User: The target is a JAB domain-containing protein from Rhodanobacteraceae.

Target sequence: MTTQLKCTPQIIETTLRHLREGGEHDVETVVLWLGHATAEVTQITEAYRPDQVATFDRFHISSEAMRAVMAHLRKTRAKIVAQVHSHPREAFHSAADDEWAIVRHAGAHSLVVPNFAEDTTLNNFFDQVAAYELSSDDRWMHIELRTALKLEEP

Starting binder sequence: DNDLSLSDLSLSDLREIAEAIVAKVRSENEDEYSGTFKTQVGGVDYEFDVTADVEDKDEFTMEIEFENQTVFVQGTKDDDDDNEYEFVFAIVKR

Modelled complex:
């Protein structure tokens, strides 16, 4: 059963801005979606870019950068609910993405944006972005983004 | 292969390990912990380097380090007393 995510357009636009900034330097970027969950719905409240080192086809977050994320979560009383990262080309979850995914709890989401988000906009986000949810047996299952994520009015 | 890693542990195993660490630290009347934690999962012995902050009864955070990986854990629960911790795990590899 897929948990329903809700976010404002601003969350998506902020995310795409970060991914494009990485793309301007030909590197991947990962952004974390932070929020609060109920039994059926997860409200995303922030797009957070952790400090990171990235290359053309990977990203790495140090333990120090992750400690900063954890401190921020405690301050805001938020949870990490999803990761959103860019690829240089196609949007899919590779075996490397499965192995190196940062967010690892059942019900976590992973979104992949193609072409360094160069042509991705709010209007085509749901058409371009691949979405995955982590199952209880630790497998990233492809899901339909349009069913998993609903936009809220500002 | 005989190499152990945190990715060989199930999400259920990680949850149990985190809960055991919280219980241990609180049983010692401590608000935080930094040290090793030994446990057995599926007949295999593990020794983790752990840093934990359990001062808040409704939320804890910890780092569980093993080999080249660190699991960052955030556990939260409602004030309703009957709820188990909800867990968020993030794994960082070196």
């Amino acid at each position: 059963m897929t948990t329903q995510l809700k976010c404002t357009p601003q969350i998506i636009e902020t995310t795409l801005r970060h991914l494009r900034e990485g793309g301007e330097h030909d590197v991947e970027t990962v952004v974390l979606w932070l929020g609060h969950a109920t039994a059926e719905v997860t409200q995303i409240t922030e797009a957070y870019r952790p400090d990171q080192v990235a290359t053309f086809d990977r990203f790495h977050i140090s333990s120090e950068a992750m400690r900063a994320v954890m401190a921020h979560l405690r301050k805001t009383r938020a949870k990490i609910v999803a990761q959103v990262h860019s690829h240089p080309r196609e949007a899919f979850h590779s075996a490397a993405d499965d192995e190196w995914a940062i967010v690892r709890h059942a019900g976590a989401h992973s979104l992949v944006v193609p072409n360094f988000a160069e042509d991705t906009t709010l209007n085509n986000f749901f058409d371009q972005v691949a979405a995955y949810e982590l199952s209880s047996d630790d497998r990233w299952m492809h899901i339909e983004l349009r069913t998993a994520l609903k936009l809220e009015e500002p | 292969d005989n190499d152990l890693s945190l990715s060989d542990l199930s999400l259920s195993d990680l949850r149990e390990i985190a809960e055991a660490i919280v219980a241990k630290v609180r049983s010692e009347n401590e608000d935080e912990y930094s040290g090793t934690f030994k446990t057995q999962v599926g007949g295999v012995d593990y020794e983790f380097d752990v840093t934990a902050d359990v001062e808040d009864k409704d939320e804890f955070t910890m780092e569980i380090e093993f080999e080249n990986q660190t699991v960052f854990v955030q556990g939260t629960k409602d004030d309703d007393d009957d709820n188990e911790y909800e867990f968020v795990f993030a794994i960082v590899k070196r």

Model: All the structures and binding effects discussed here are computed predictions, not experimental measurements.

User: Is binding lost with F89L and A90V in the binder?

Model: No, it's predicted to be preserved. On the binder's last strand, Leu89 stops packing against target Arg104 but keeps the backbone hydrogen bond to it and adds one to His105. Val90 touches target Met66 and Ile102, as alanine did. With no clear gain, the starting sequence remains the working design.

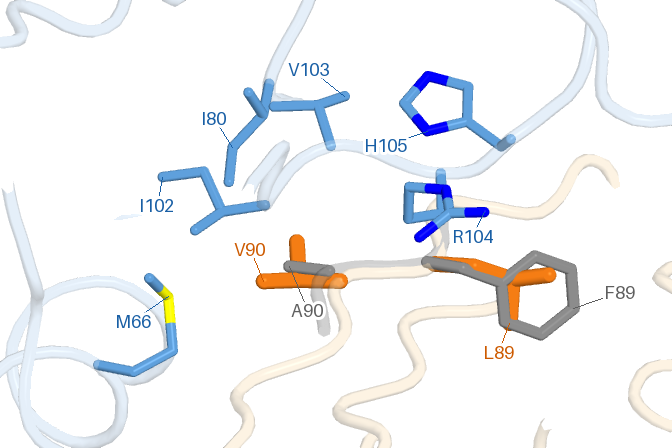
F89L and A90V near target Met66, Ile102, Arg104 and His105, with old side chains gray, new ones orange and target residues blue. Here and below, any dashes link polar atoms that lie close in one sampled model; the text follows the consensus of the predictions, so the two can differ.

User: Tighter or looser binding after F72M and E86R?

Model: Much looser, in the prediction. Binder Phe72 lies against Ser63, Met66, Arg67 and Met70 on a target helix, and methionine loses the Arg67 contact. Arg86 replaces a salt bridge to target Lys79 with a like charge nearby. Either change could be costly, and both are dropped.

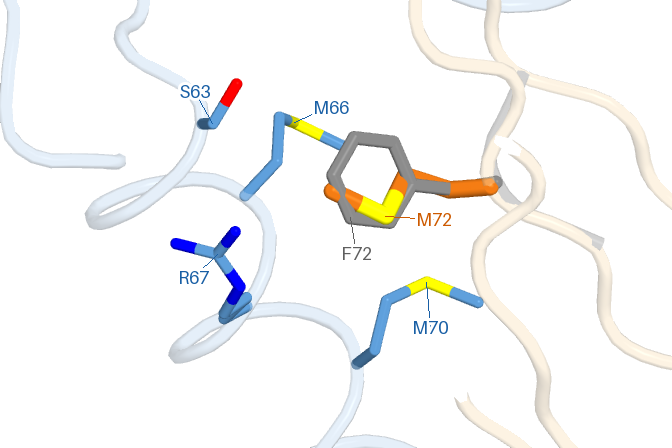
F72M beside target Ser63, Met66, Arg67 and Met70.

User: Describe how the L11I, E63D, F72N mutant binds compared with the working design.

Model: It's predicted to bind far more weakly, and is discarded. Originally, binder Leu11 packs against target Arg104 and Asp138, Glu63 pairs with target Arg67, and Phe72 covers the helix. The mutant has no reliable placement, so its contacts can't be read. Small, polar asparagine plausibly suits the methionine patch poorly, but the mutations aren't separated.

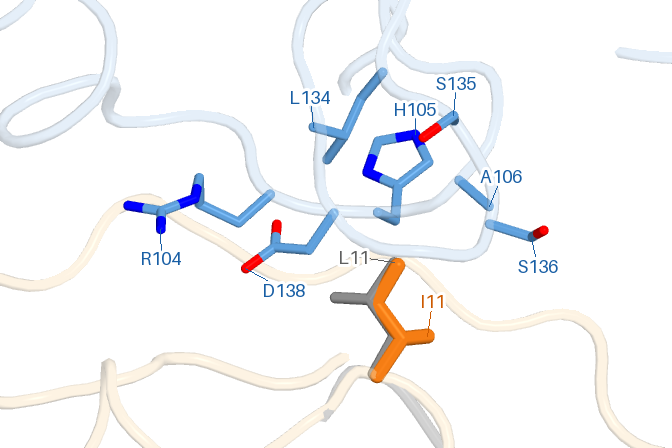
L11I, laid onto the earlier design's pose, near target Arg104, His105, Leu134 and Asp138.

User: If F72E and V88S were the only differences from the working design, would binding remain the same?

Model: No, it's expected to fall sharply, so neither is kept. Again, no trustworthy bound arrangement emerges. Glutamate would bring a charge to the target's greasy Met66 and Met70, while serine replaces a valine that packed against target Lys79 and His105.

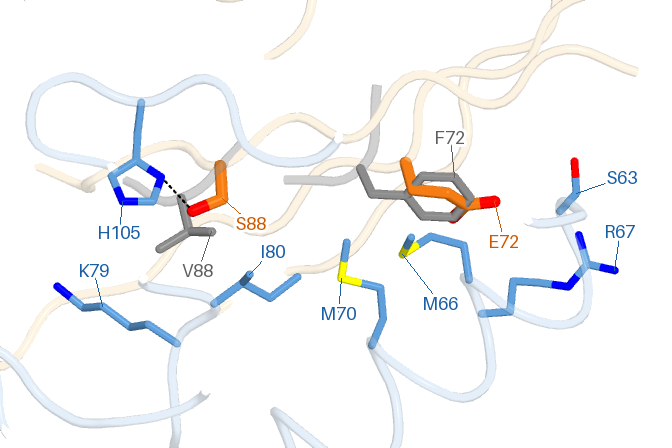
F72E and V88S near target Met66, Arg67, Met70, Lys79 and His105.

User: Does F60L sacrifice binding strength?

Model: No, predicted strength improves, and this becomes the working design. Neither residue at this binder strand position touches the target steadily. Elsewhere, binder Thr61 and Phe89 lose packing against target Arg74 and His105, respectively. The contacts don't explain the gain.

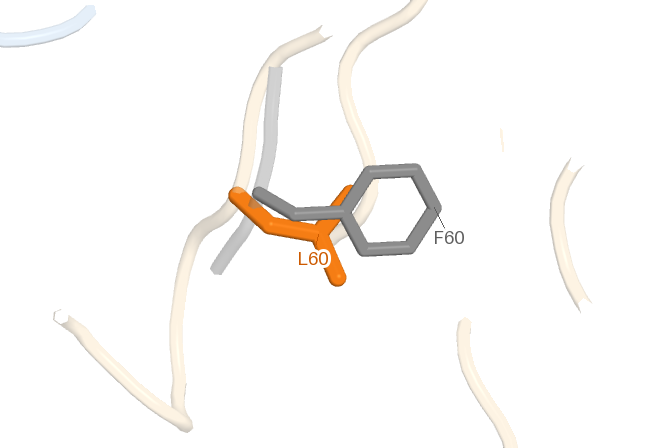
F60L, with no target residue close enough to draw.

User: How would E59Y and K93P change the binder's engagement with the target?

Model: They strengthen modelled engagement, and both are carried forward. Binder Glu59 formed a salt bridge with target Arg77. Tyrosine instead packs against Arg74 and Arg77 and hydrogen bonds to the backbone of Leu73 and Ala78, a plausible use of both its ring and its hydroxyl.

Near the binder's end, Pro93 rests on target His60, giving up lysine's hydrogen bond there and its contacts with target Glu99 and Trp100. The credit can't be divided between the mutations.

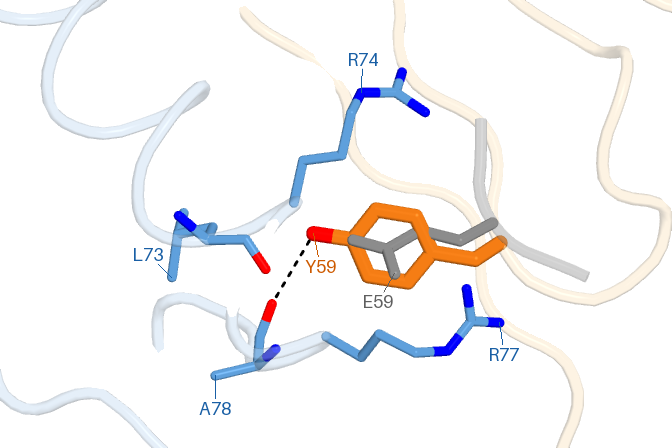
E59Y beside target Leu73, Arg74, Arg77 and Ala78.

User: Is binding lost with D53E, F72W and F89W?

Model: Yes, predicted binding declines steeply, and the mutant is set aside. Binder Glu53 keeps the salt bridge to target Arg74 but loses the packing. Both tryptophans touch the same target residues as the phenylalanines did. Their bulk may shift the fit, since binder Leu11, Glu63 and Thr70 lose contacts, though others form.

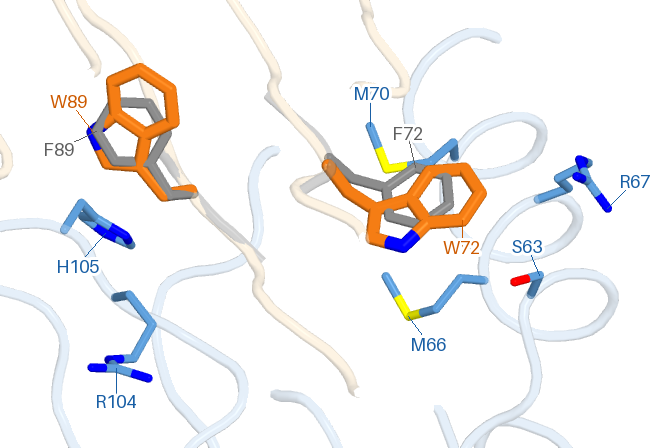
F72W and F89W near target Met66, Arg67, Met70, Arg104 and His105.

User: Tighter or looser after F87Y?

Model: Neither, by the prediction. Either ring only grazes target His105, so the added hydroxyl seems to offer little. The binder keeps Phe87.

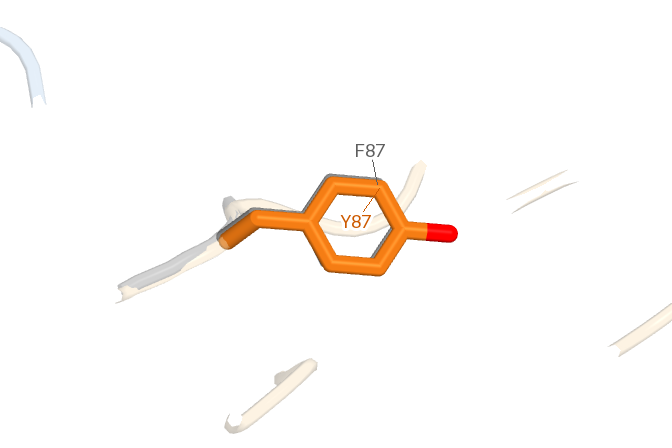
F87Y, with no target residue near enough to show.

User: How does the L11I, D53L mutant compare with the working design?

Model: Its computed binding is weaker, so it isn't adopted. On the binder's helix, Ile11 keeps target His105, Leu134 and Asp138 but loses Arg104. Uncharged Leu53 gives up aspartate's salt bridge and packing with target Arg74. Either loss might contribute.

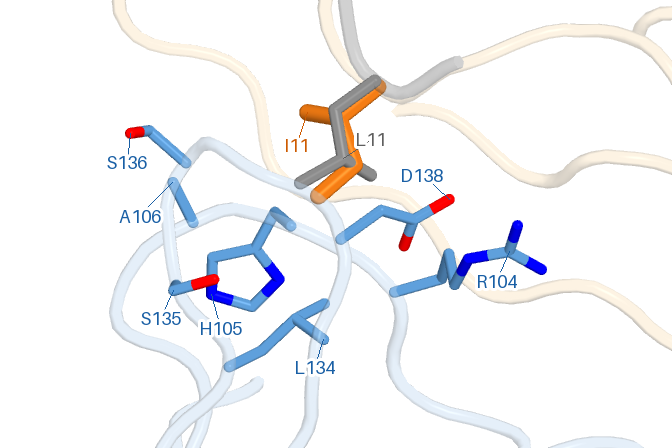
L11I near target Arg104, His105, Leu134 and Asp138.

User: With D79L as the only difference, would binding remain the same?

Model: Yes, it's predicted to stay about the same. Asp79, in a binder loop, has no steady target partner. Leucine reaches target Ala37 and Thr38 without evident benefit and isn't kept.

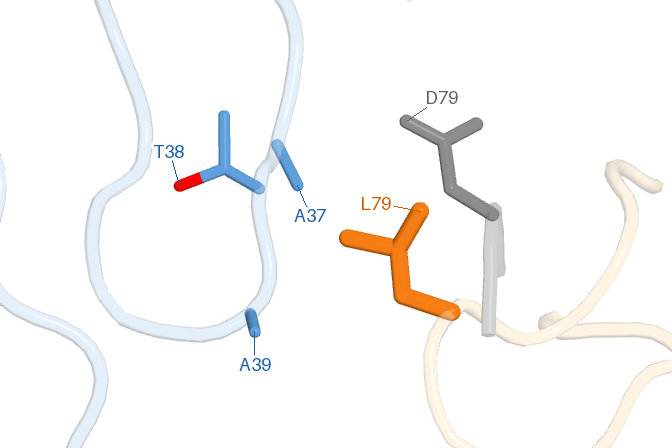
D79L near target Ala37, Thr38 and Ala39.

User: Do D58S and E86D sacrifice binding strength?

Model: No, modelled strength is preserved, and the working design stands. Binder loop position 58 only brushes target Arg77 either way. The shorter Asp86 loses the salt bridge to target Lys79, suggesting that this pairing is dispensable.

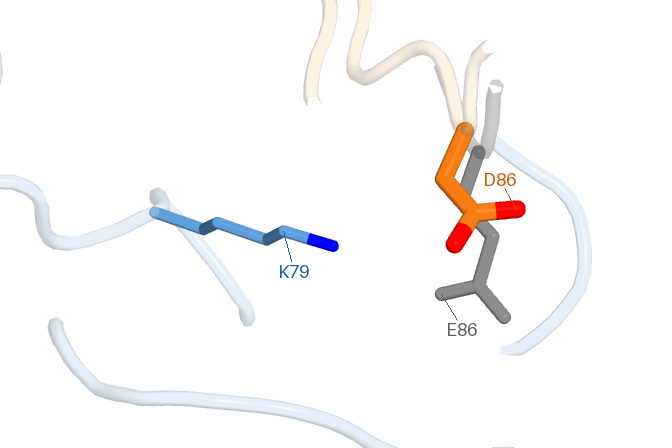
E86D beside target Lys79.

User: How would E55H and V88S change engagement?

Model: They leave predicted engagement essentially unchanged and aren't adopted. Binder loop position 55 has no lasting target contact before or after. Ser88 keeps target His105 but loses Lys79. That tolerance points toward F72E as the main problem in its earlier pairing with V88S.

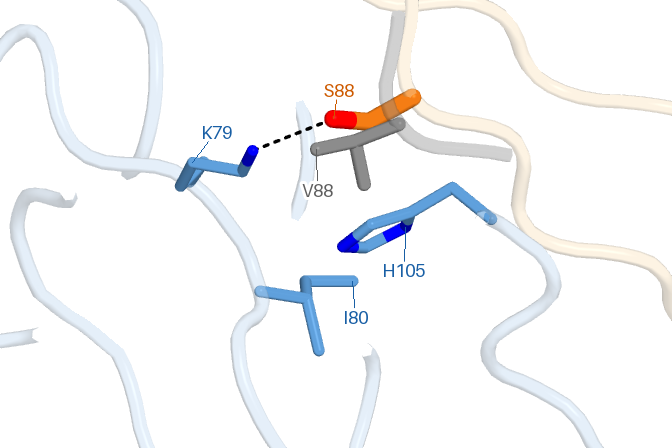
V88S near target Lys79, Ile80 and His105.

User: Is binding lost with F72L, V88A and F89Y?

Model: Yes, a large decline is predicted, and all are dropped. Binder Leu72 keeps the target's methionines but loses Ser63 and Arg67. Ala88 loses target Lys79, as the tolerated serine did, while Tyr89 retains its contacts and adds a backbone hydrogen bond to target His105. Reduced coverage of the helix is the likeliest cause.

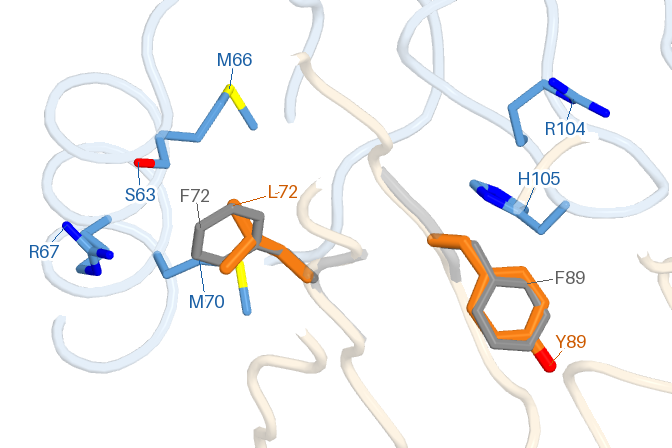
F89Y and F72L near target Ser63, Met66, Arg67, Met70, Arg104 and His105.

User: Tighter or looser after M62Q, Q74V and V88S?

Model: Tighter, as modelled, making this the working design. Binder Gln74 hydrogen bonded to the backbone of target Ala78 and Ile80. Valine gives that up, keeps packing against Lys79 and adds Met70, perhaps extending the nonpolar patch beside binder Phe72.

Binder Gln62 grazes target Met70, where methionine had no steady contact, and Ser88 again keeps only His105. V88S brought no gain alongside E55H, so the other mutations are likelier contributors, though neither is isolated.

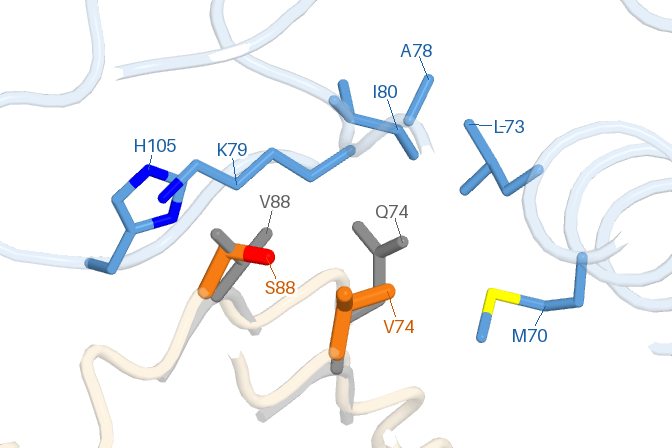
Q74V and V88S near target Met70, Ala78, Lys79, Ile80 and His105.

User: Describe how the E55H mutant binds compared with the working design.

Model: It's expected to bind about equally well. Neither side chain engages the target steadily from this loop, and the binder keeps Glu55.

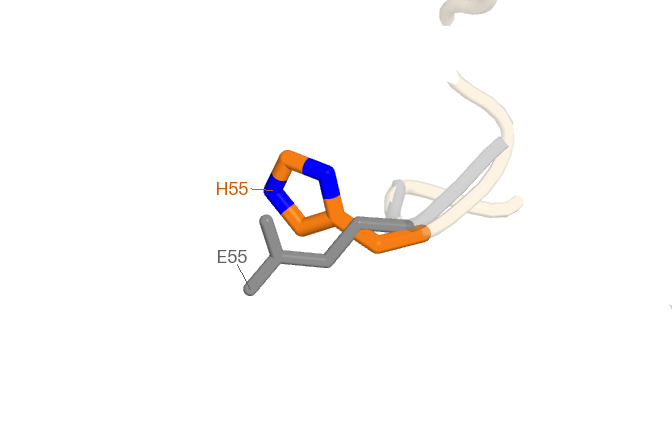
E55H, with no target residue within drawing range.

User: If E55H and T70V were the only differences, would binding remain the same?

Model: Yes, roughly, in the prediction. Binder His55 still has no steady partner. Val70 lacks threonine's hydroxyl and loses the hydrogen bond to target Ser63, apparently at little cost. Neither is retained.

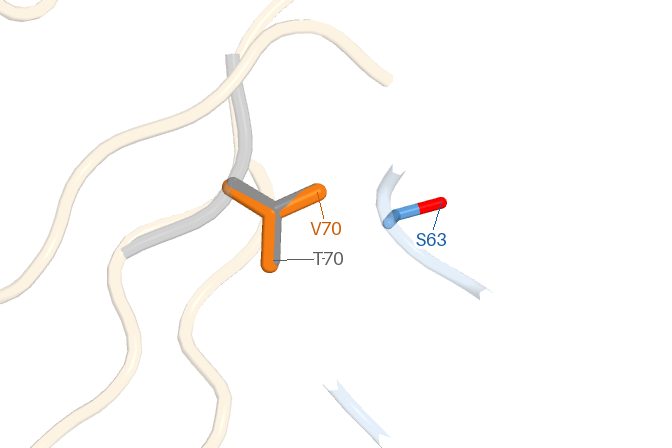
T70V beside target Ser63.

User: Does D79L sacrifice binding strength in the present working design?

Model: No, computed strength is preserved. This time neither aspartate nor leucine holds a target contact, suggesting the earlier one was incidental. The binder keeps Asp79.

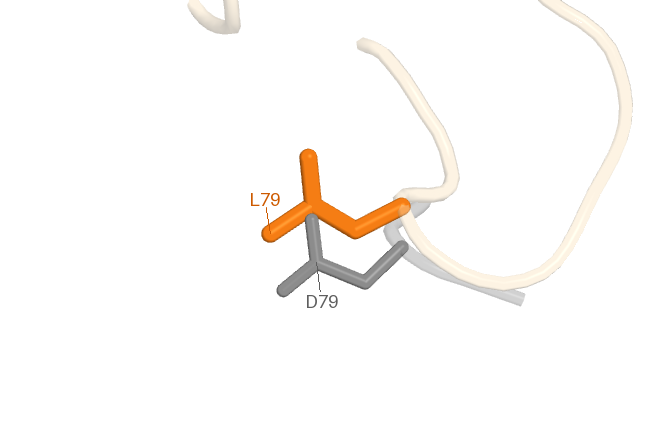
D79L, with no target residue close enough to appear.

User: Which design is best overall?

Model: The one carrying E59Y, F60L, M62Q, Q74V, V88S and K93P. It's predicted to bind far better than the start, with a confidently modelled interface.

Final sequence: DNDLSLSDLSLSDLREIAEAIVAKVRSENEDEYSGTFKTQVGGVDYEFDVTADVEDKDYLTQEIEFENQTVFVVGTKDDDDDNEYEFSFAIVPR

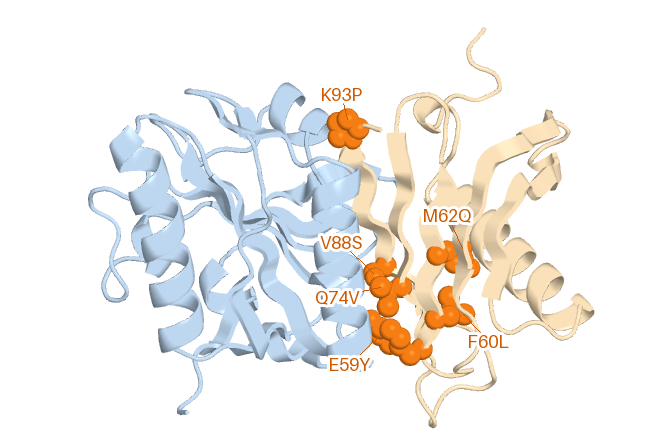
The final complex, with the target pale blue, the binder pale orange and side chains that differ from the start as orange spheres.

User: What does this target want from a binder?

Model: The predictions favor phenylalanine at binder position 72, covering target Ser63, Met66, Arg67 and Met70. Every mutant replacing it fares far worse, though each carries other mutations too. Small nonpolar residues surround it, with Val74 on target Met70, and Ala90 and Val92 on Met66. Binder residues 89 and 91 pair backbone to backbone with target Arg104 and Ile102, and Leu11 packs against target Asp138.

Along the target's arginines, the favored design places Tyr59 against Arg74 and Arg77, Thr61 at Arg74, Asp56 at Arg77, and Glu63 and Glu65 at Arg67. It also carries Pro93 on target His60, and Leu60, which helps without a steady contact. Binder positions 55, 58, 79, 87 and 88 tolerate the substitutions tried.

The predictions argue mainly against replacing Phe72 and, less certainly, against a positive charge beside target Lys79 or changing binder Leu11 and Asp53.